Substitutions in a nanobody designed against toxin RelG

The starting design was a nanobody (VHH) modelled against a largely helical surface of toxin RelG, which it met with all three complementarity-determining regions (CDRs) and part of its framework.

Target sequence: MQNSSGMKTSTGDKYLICYEENVVHKDIPNLPKTIWSRIKEIVKERLTFSPEKAGDPLLGEFKGHRRIRSGDYRLVYRISKLERTVIITAIEHREYIYKS

Starting design: QVQLQESGGGLVQPGGSLRLSCAASGFTFNSGFMSWVRQAPGEGREWVSSIRLSNGQTFYAKSVKGRFTIARDNVKNTLYLLMDSLKSDDTAVYYCAKVSEDFGGPFDSWGQGTQVTVSS

Predicted complex (target, then binder):
């Protein structure tokens, strides 16, 4: 799991952002640069302060996770309230858009 | 200009070992990640292993953990992948790749690849 403490913007009121190991090494490196730039802005603006309101809750085997859509991609995360940390668990292309 | 050159691939029997090298130039080993990524015929690219250059922390895909070791030599600017207990499923072209951002980002440089073939 990659610790990304560089996402802090102020003392005390915000969530820390962490990316799971698979996201850092598999999902992110395969993103276009423009998509990664948009994801970083979403994380900074929507997840750092109000992660409970930012994404839609998921059900089933992903219970406890939330999802935000950005174009053809989605960002999946969960919230650790004890540690005030958002853990990004996936960044992936939407299945329907296989166009094949 | 960043250049990555892989070497050390070849034909090996199951259970055998190989050491891959990636000679790097055009940057210093002080930030970002270097990774090994492989691609078998007819398949997509599969991440194998990474090392964070600022602190040497290593990461492995589940499929290779315990069998492969990523290592680096900062004096020679060389990345290694030591592969033990090789299986036929490890047959692939192995690429060296670089991520420049220390906290993660897209791959921004690739080598040409080196073929590893595990055949009984």
């Amino acid at each position: 799991m990659q610790n990304s403490s560089g996402m802090k913007t102020s003392t005390g009121d915000k969530y820390l952002i962490c990316y799971e190991e698979n996201v850092v090494h598999k999902d992110i490196p395969n993103l276009p640069k423009t998509i990664w730039s948009r994801i970083k802005e979403i994380v900074k603006e929507r997840l750092t302060f109000s992660p409970e309101k930012a994404g839609d809750p998921l059900l089933g085997e992903f219970k406890g996770h939330r999802r935000i859509r950005s174009g053809d991609y989605r960002l999946v995360y969960r919230i650790s309230k004890l540690e005030r940390t958002v853990i990004i668990t996936a960044i992936e292309h939407r299945e329907y858009i296989y166009k094949s | 200009q960043v250049q990555l050159q892989e070497s050390g691939g070849g034909l090996v029997q199951p259970g055998g070992s190989l050491r891959l090298s990636c000679a790097a130039s055009g940057f210093t080993f002080n930030s970002g990640f270097m990774s090994w990524v492989r691609q078998a015929p007819g398949e997509g690219r599969e991440w194998v292993s990474s090392i964070r250059l600022s602190n040497g922390q290593t990461f492995y895909a589940k499929s290779v953990k315990g069998r492969f070791t990523i290592a680096r030599d900062n004096v020679k600017n060389t990345l290694y992948l030591l592969m033990d207990s090789l299986k036929s499923d490890d047959t692939a072209v192995y690429y060296c790749a670089k991520v420049s951002e220390d906290f993660g980002g897209p791959f921004d440089s690739w080598g040409q690849g080196t073929q590893v073939t595990v055949s009984s």

Numbering is sequential along each chain and follows no antibody scheme. All structures and effects were computed predictions and may not reflect real binding.

Binder Phe33 (CDR1), Trp47 (framework), Ser50 and Phe59 (both CDR2) surrounded target His25. In CDR3, Val99 and Phe107 lay against target Pro29, Pro106 against target Lys33 and Trp36, and Glu101 reached target Trp36 and Lys40. Each new design was made from the best so far, termed the template, and compared with it.

The first design carried Gly105Ala and Pro106Val in CDR3. The glycine had grazed target Ile28, Pro29 and Trp36, beside the proline's contact with Lys33 and Trp36. With both applied, predicted binding went down sharply. No reliable pose emerged, perhaps because the loop needed the backbone geometry of glycine or proline.

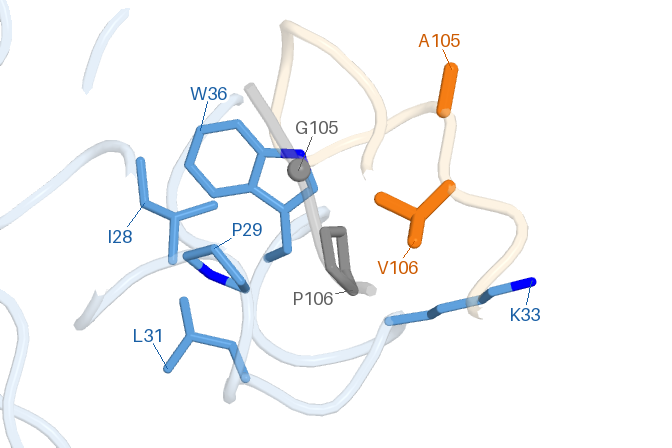
Gly105Ala and Pro106Val overlaid on the template pose near target Pro29 and Trp36, with old side chains gray, new ones orange and target residues blue. Throughout, dashed lines are the polar contacts of just the one model drawn; the text follows the consensus of the predictions, so the two can differ.

Pro106Gln and Phe107His replaced that proline and the phenylalanine that packed against target Pro29 and hydrogen-bonded to it, backbone to backbone. In this event, affinity was expected to decrease greatly. The binder's placement became uncertain, and polar side chains may have suited these packing sites poorly.

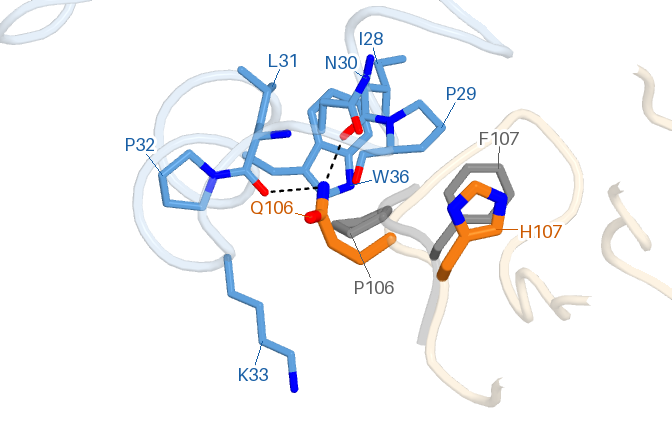
Pro106Gln and Phe107His near target Pro29, Lys33 and Trp36.

Glu101Tyr and Gly105Leu changed the glycine near target Ile28 and the glutamate that held a hydrogen bond to target Trp36 and a salt bridge to Lys40. Predicted affinity was classed as compromised. New contacts could not be assigned, but tyrosine lacks the charge to pair with lysine, and leucine may have crowded the loop.

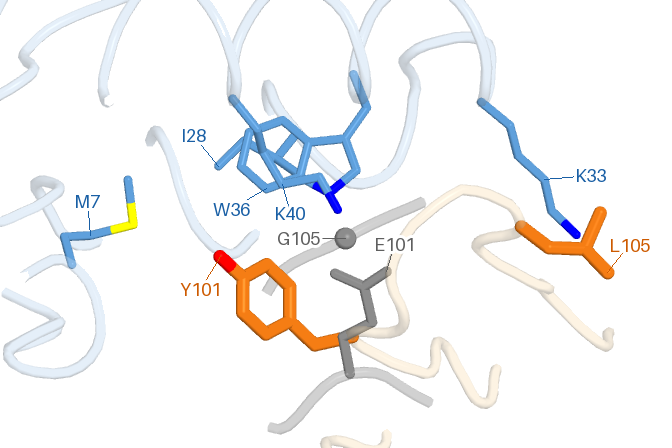
Glu101Tyr and Gly105Leu overlaid on the template pose near target Trp36 and Lys40.

Phe103Gln and Phe107Trp exchanged two CDR3 rings, the first brushing target Asn3 and Ser4, the second resting on Pro29. With these applied, predicted binding went up, and the design became the template. Trp107 kept the backbone hydrogen bond and covered both target Pro29 and Asn30, whereas Gln103 made no lasting contact. The pose shifted, breaking the Val99 contact with target Pro29 and the Glu101 hydrogen bond. The broader indole ring plausibly outweighed these losses, although neither substitution was tested alone.

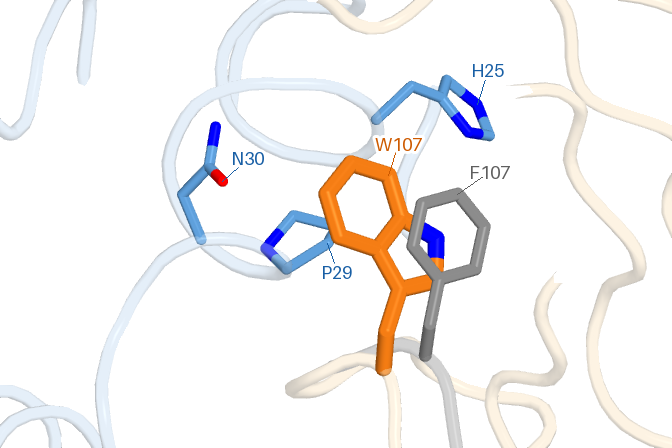
Phe107Trp near target His25, Pro29 and Asn30.

Asp102Glu and Gln103Phe altered two CDR3 residues with no persistent target contact. In this case, affinity was expected to increase, and both were carried forward. Glu102 remained free, and the restored Phe103 only skimmed target Val24, but Glu101 again bonded to target Trp36 and paired with Lys40. The benefit may therefore have been indirect, through a better-seated loop.

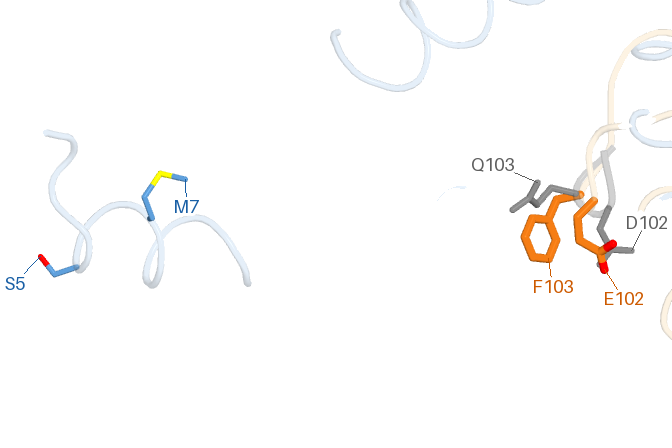
Asp102Glu and Gln103Phe with target Ser5 and Met7.

Phe29Asp changed a CDR1 residue outside the interface, and Gly104Met a CDR3 glycine that lightly touched target Val24, Ile28 and Trp36. Predicted affinity was classed as improved, making this the template. Met104 packed against all three and target Tyr19, while Asp29 made no steady contact. The flexible, nonpolar methionine probably filled a hydrophobic patch that glycine had left open, though a contribution from Asp29 could not be excluded.

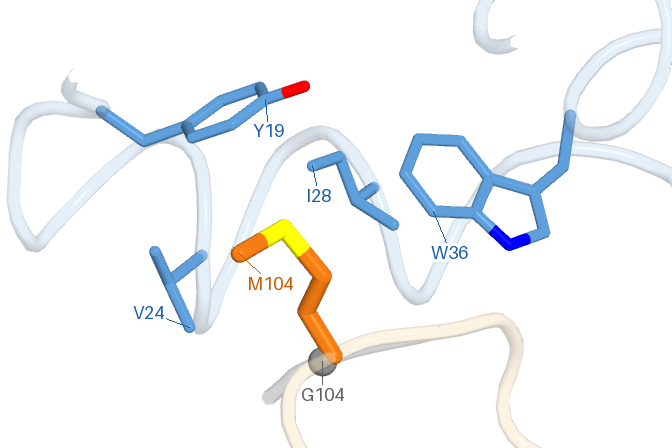
Gly104Met near target Tyr19, Val24, Ile28 and Trp36.

Glu101Ser and Pro106Ile replaced two partners of target Trp36, the glutamate also pairing with Lys40. When they were applied, modelled binding went down steeply, and no dependable pose was found. Short, neutral serine could not supply the salt bridge, and isoleucine may have distorted the loop.

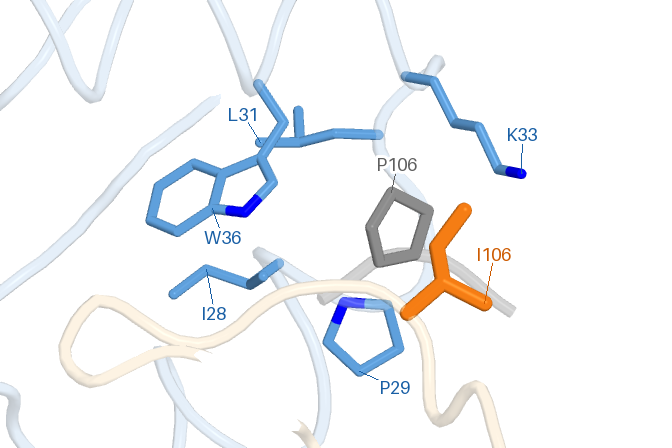
Pro106Ile near target Lys33 and Trp36.

Ser50Asn altered a CDR2 residue now only grazing target His25, and Met104Leu the side chain on the hydrophobic patch. In this event, a large decrease in affinity was predicted. Asn50 hydrogen-bonded to target His25, while Leu104 retained target Tyr19, Ile28 and Trp36 but lost Val24. Branched leucine may have fitted less well than methionine, or asparagine may have carried a cost despite its new bond.

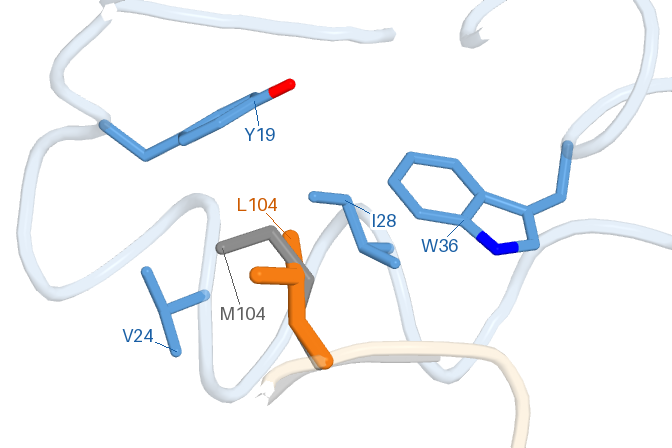
Met104Leu near target Tyr19, Val24, Ile28 and Trp36.

Met104Gly and Trp107Phe reverted the residues covering the hydrophobic patch and target Pro29 and Asn30. Predicted affinity was classed as severely compromised. Gly104 scarcely met the patch, and target Asn30 lost both its packing with position 107 and a hydrogen bond from framework Arg45. Binder Phe33 gained contact with target Val24, and Ser50 a hydrogen bond to target His25, but these apparently could not replace the lost packing.

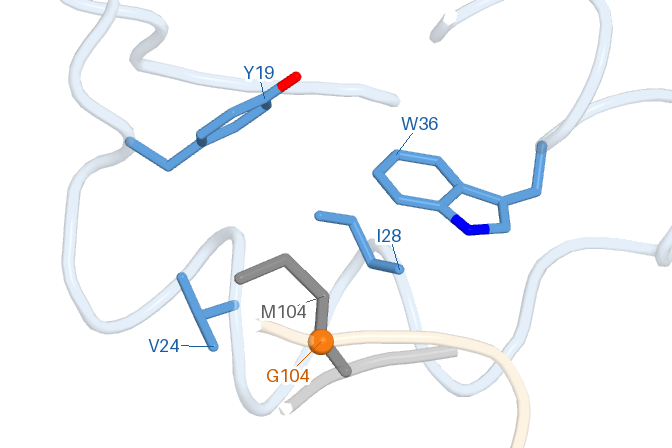
Met104Gly near target Tyr19, Val24, Ile28 and Trp36.

Phe59Thr replaced the CDR2 ring lying against target Glu21 and His25, and Pro106Met the proline on target Trp36. With both applied, computed binding went down markedly. The complex was too uncertain to interpret, but threonine presumably offered less packing surface and methionine less backbone restraint.

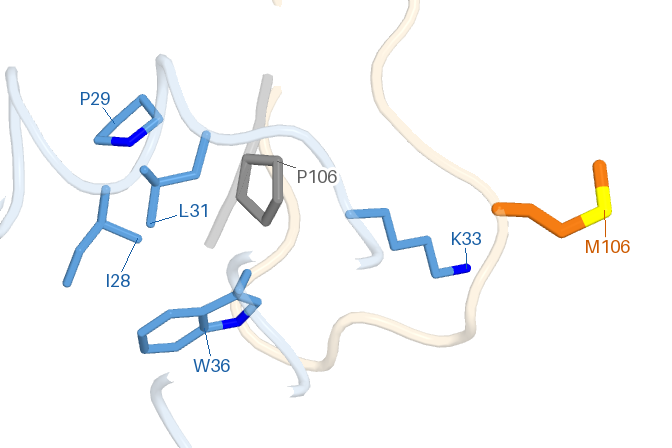
Pro106Met overlaid on the template pose near target Lys33 and Trp36.

Phe103Lys and Pro106Ala changed residues that had brushed target Val24 and rested on Trp36, respectively. In this case, affinity was expected to decrease greatly, and the binder could not be placed reliably. Because glutamine had been accommodated at position 103, loss of the proline was the likelier cause, although the added charge might also have mattered.

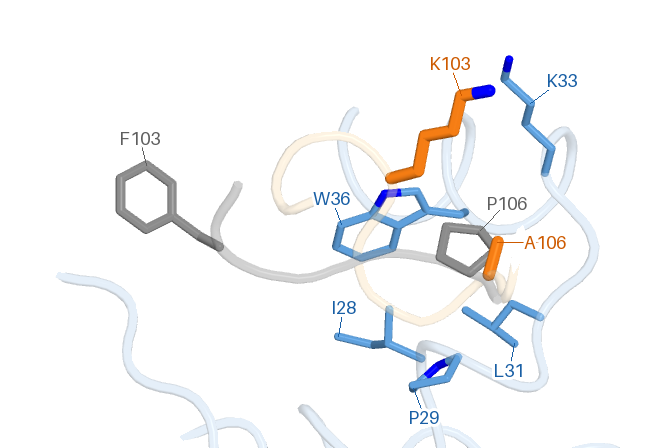
Phe103Lys and Pro106Ala overlaid on the template pose near target Lys33 and Trp36.

Phe59Tyr and Pro106Tyr put tyrosines at the sites facing target Glu21 and His25 and target Trp36. Predicted affinity was classed as heavily compromised, with no trustworthy pose. Exchanging a compact proline for a large aromatic residue seemed more disruptive than adding a hydroxyl to Phe59, but the effects were not separated.

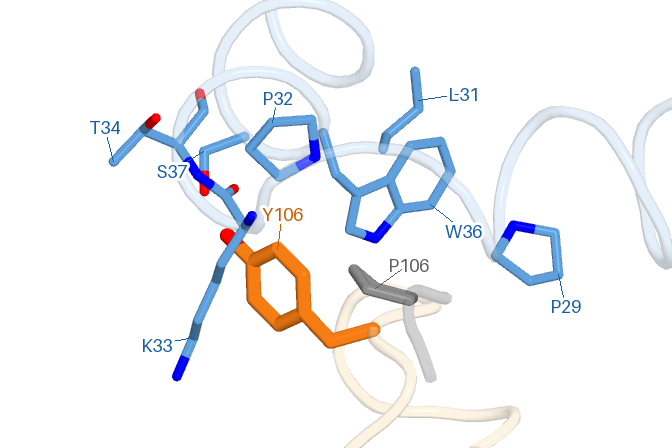
Pro106Tyr overlaid on the template pose near target Lys33, Trp36 and Ser37.

Arg52Ile changed a CDR2 residue without a stable target partner, while Met104Gly removed the side chain on the hydrophobic patch. When both were applied, predicted binding went down sharply, and the pose was unresolved. Other Gly104 designs had docked, so Arg52 may have had an indirect role that its contacts did not explain.

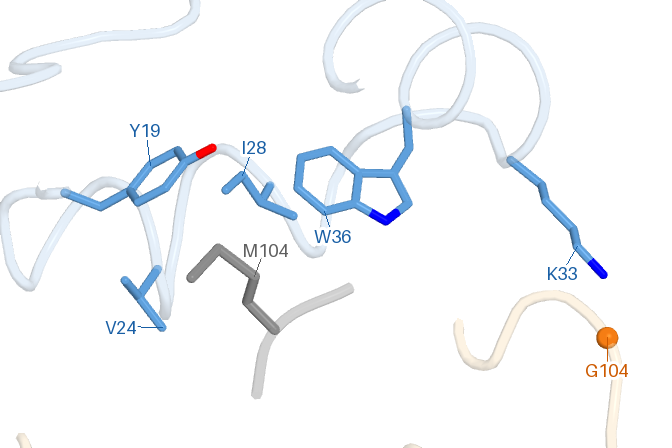
Met104Gly overlaid on the template pose near target Tyr19, Val24 and Trp36.

Phe59Tyr was next paired with Pro106Met, again changing the ring on target Glu21 and His25 and the proline on Trp36. In this event, a large decrease in affinity was expected. No clear binding mode emerged, consistent with a need for proline even when position 59 stayed aromatic.

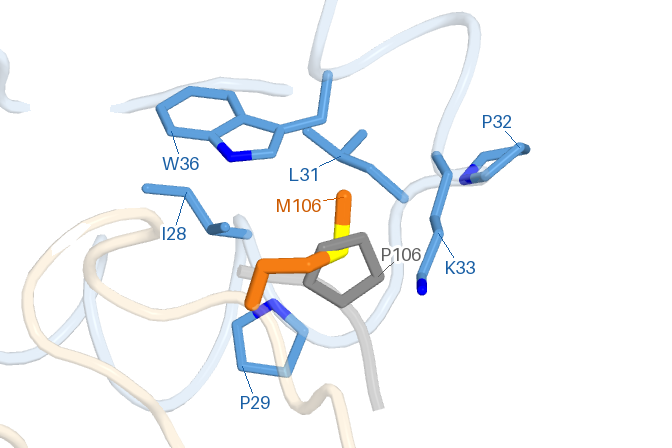
Pro106Met near target Pro29, Lys33 and Trp36.

Met104Gly and Gly105Asp altered adjacent CDR3 residues, one covering the hydrophobic patch and the other grazing target Ile28, Pro29 and Trp36. Predicted affinity was classed as severely compromised. Contacts could not be assigned, but the pair probably removed nonpolar packing while bringing a charge close to a hydrophobic surface.

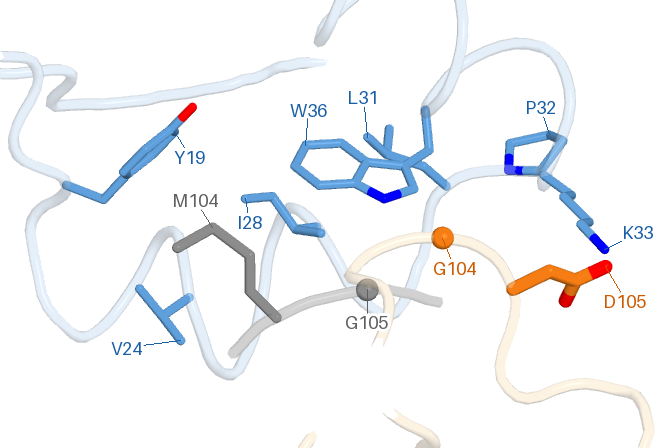
Met104Gly and Gly105Asp overlaid on the template pose near target Val24, Ile28 and Trp36.

Phe33Tyr modified the CDR1 ring against target His25, and Met104Gly again changed the residue on the patch. With these applied, predicted binding went down. Tyr33 preserved the histidine contact, whereas Gly104 only skimmed target Ile28 and Trp36, suggesting that the missing methionine was the main cost.

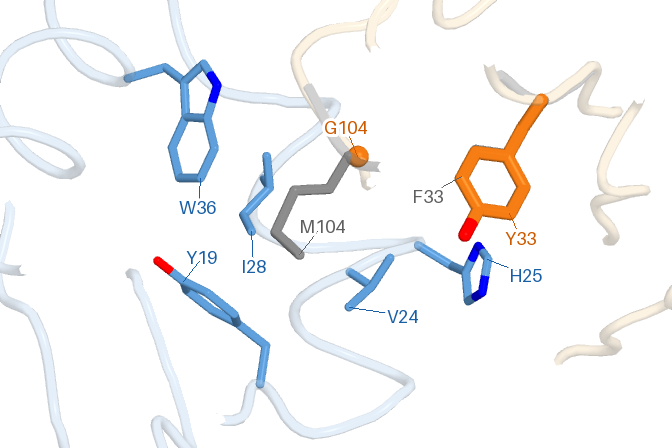
Phe33Tyr and Met104Gly near target His25, Ile28 and Trp36.

Gly105Ile and Trp107Val replaced the glycine beside target Ile28, Pro29 and Trp36 and the indole over Pro29 and Asn30. In this case, affinity was expected to decrease greatly, and no reliable pose remained. Isoleucine may have crowded the loop, while valine was probably too small to replace the ring.

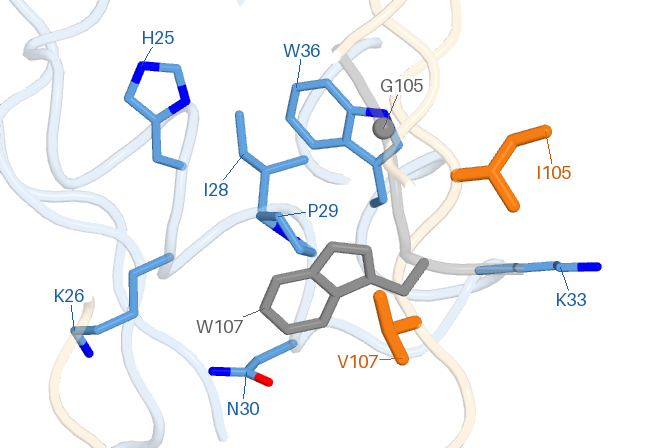
Gly105Ile and Trp107Val near target Ile28, Pro29, Asn30 and Trp36.

The best design overall carried Phe29Asp, Asp102Glu, Gly104Met and Phe107Trp. Its interface was modelled with confidence, and its predicted binding was far better than that of the starting design.

Final design: QVQLQESGGGLVQPGGSLRLSCAASGFTDNSGFMSWVRQAPGEGREWVSSIRLSNGQTFYAKSVKGRFTIARDNVKNTLYLLMDSLKSDDTAVYYCAKVSEEFMGPWDSWGQGTQVTVSS

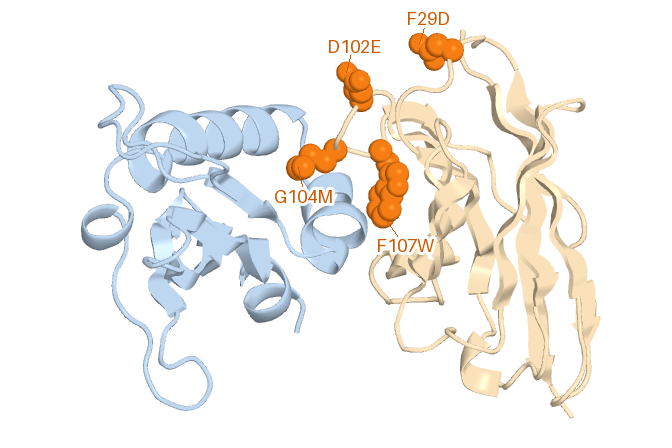
The final complex, with the target pale blue, the binder pale orange and side chains differing from the start as orange spheres.

The predictions favored an interface carried largely by CDR3. This meant a long, unbranched, nonpolar methionine at binder position 104 for target Tyr19, Val24, Ile28 and Trp36, a broad aromatic ring at 107 for target Pro29 and Asn30, and glutamate at 101 for target Trp36 and Lys40. Aromatic binder residues at 33, 47 and 59 enclosed target His25, and framework Arg45 bonded to target Asn30. The predictions argued against shrinking positions 104 or 107, removing the charge at 101, or replacing Gly105 or Pro106. Although substitutions were always tested in pairs, every design that altered this glycine or proline fared worse, which favored keeping both to shape the loop.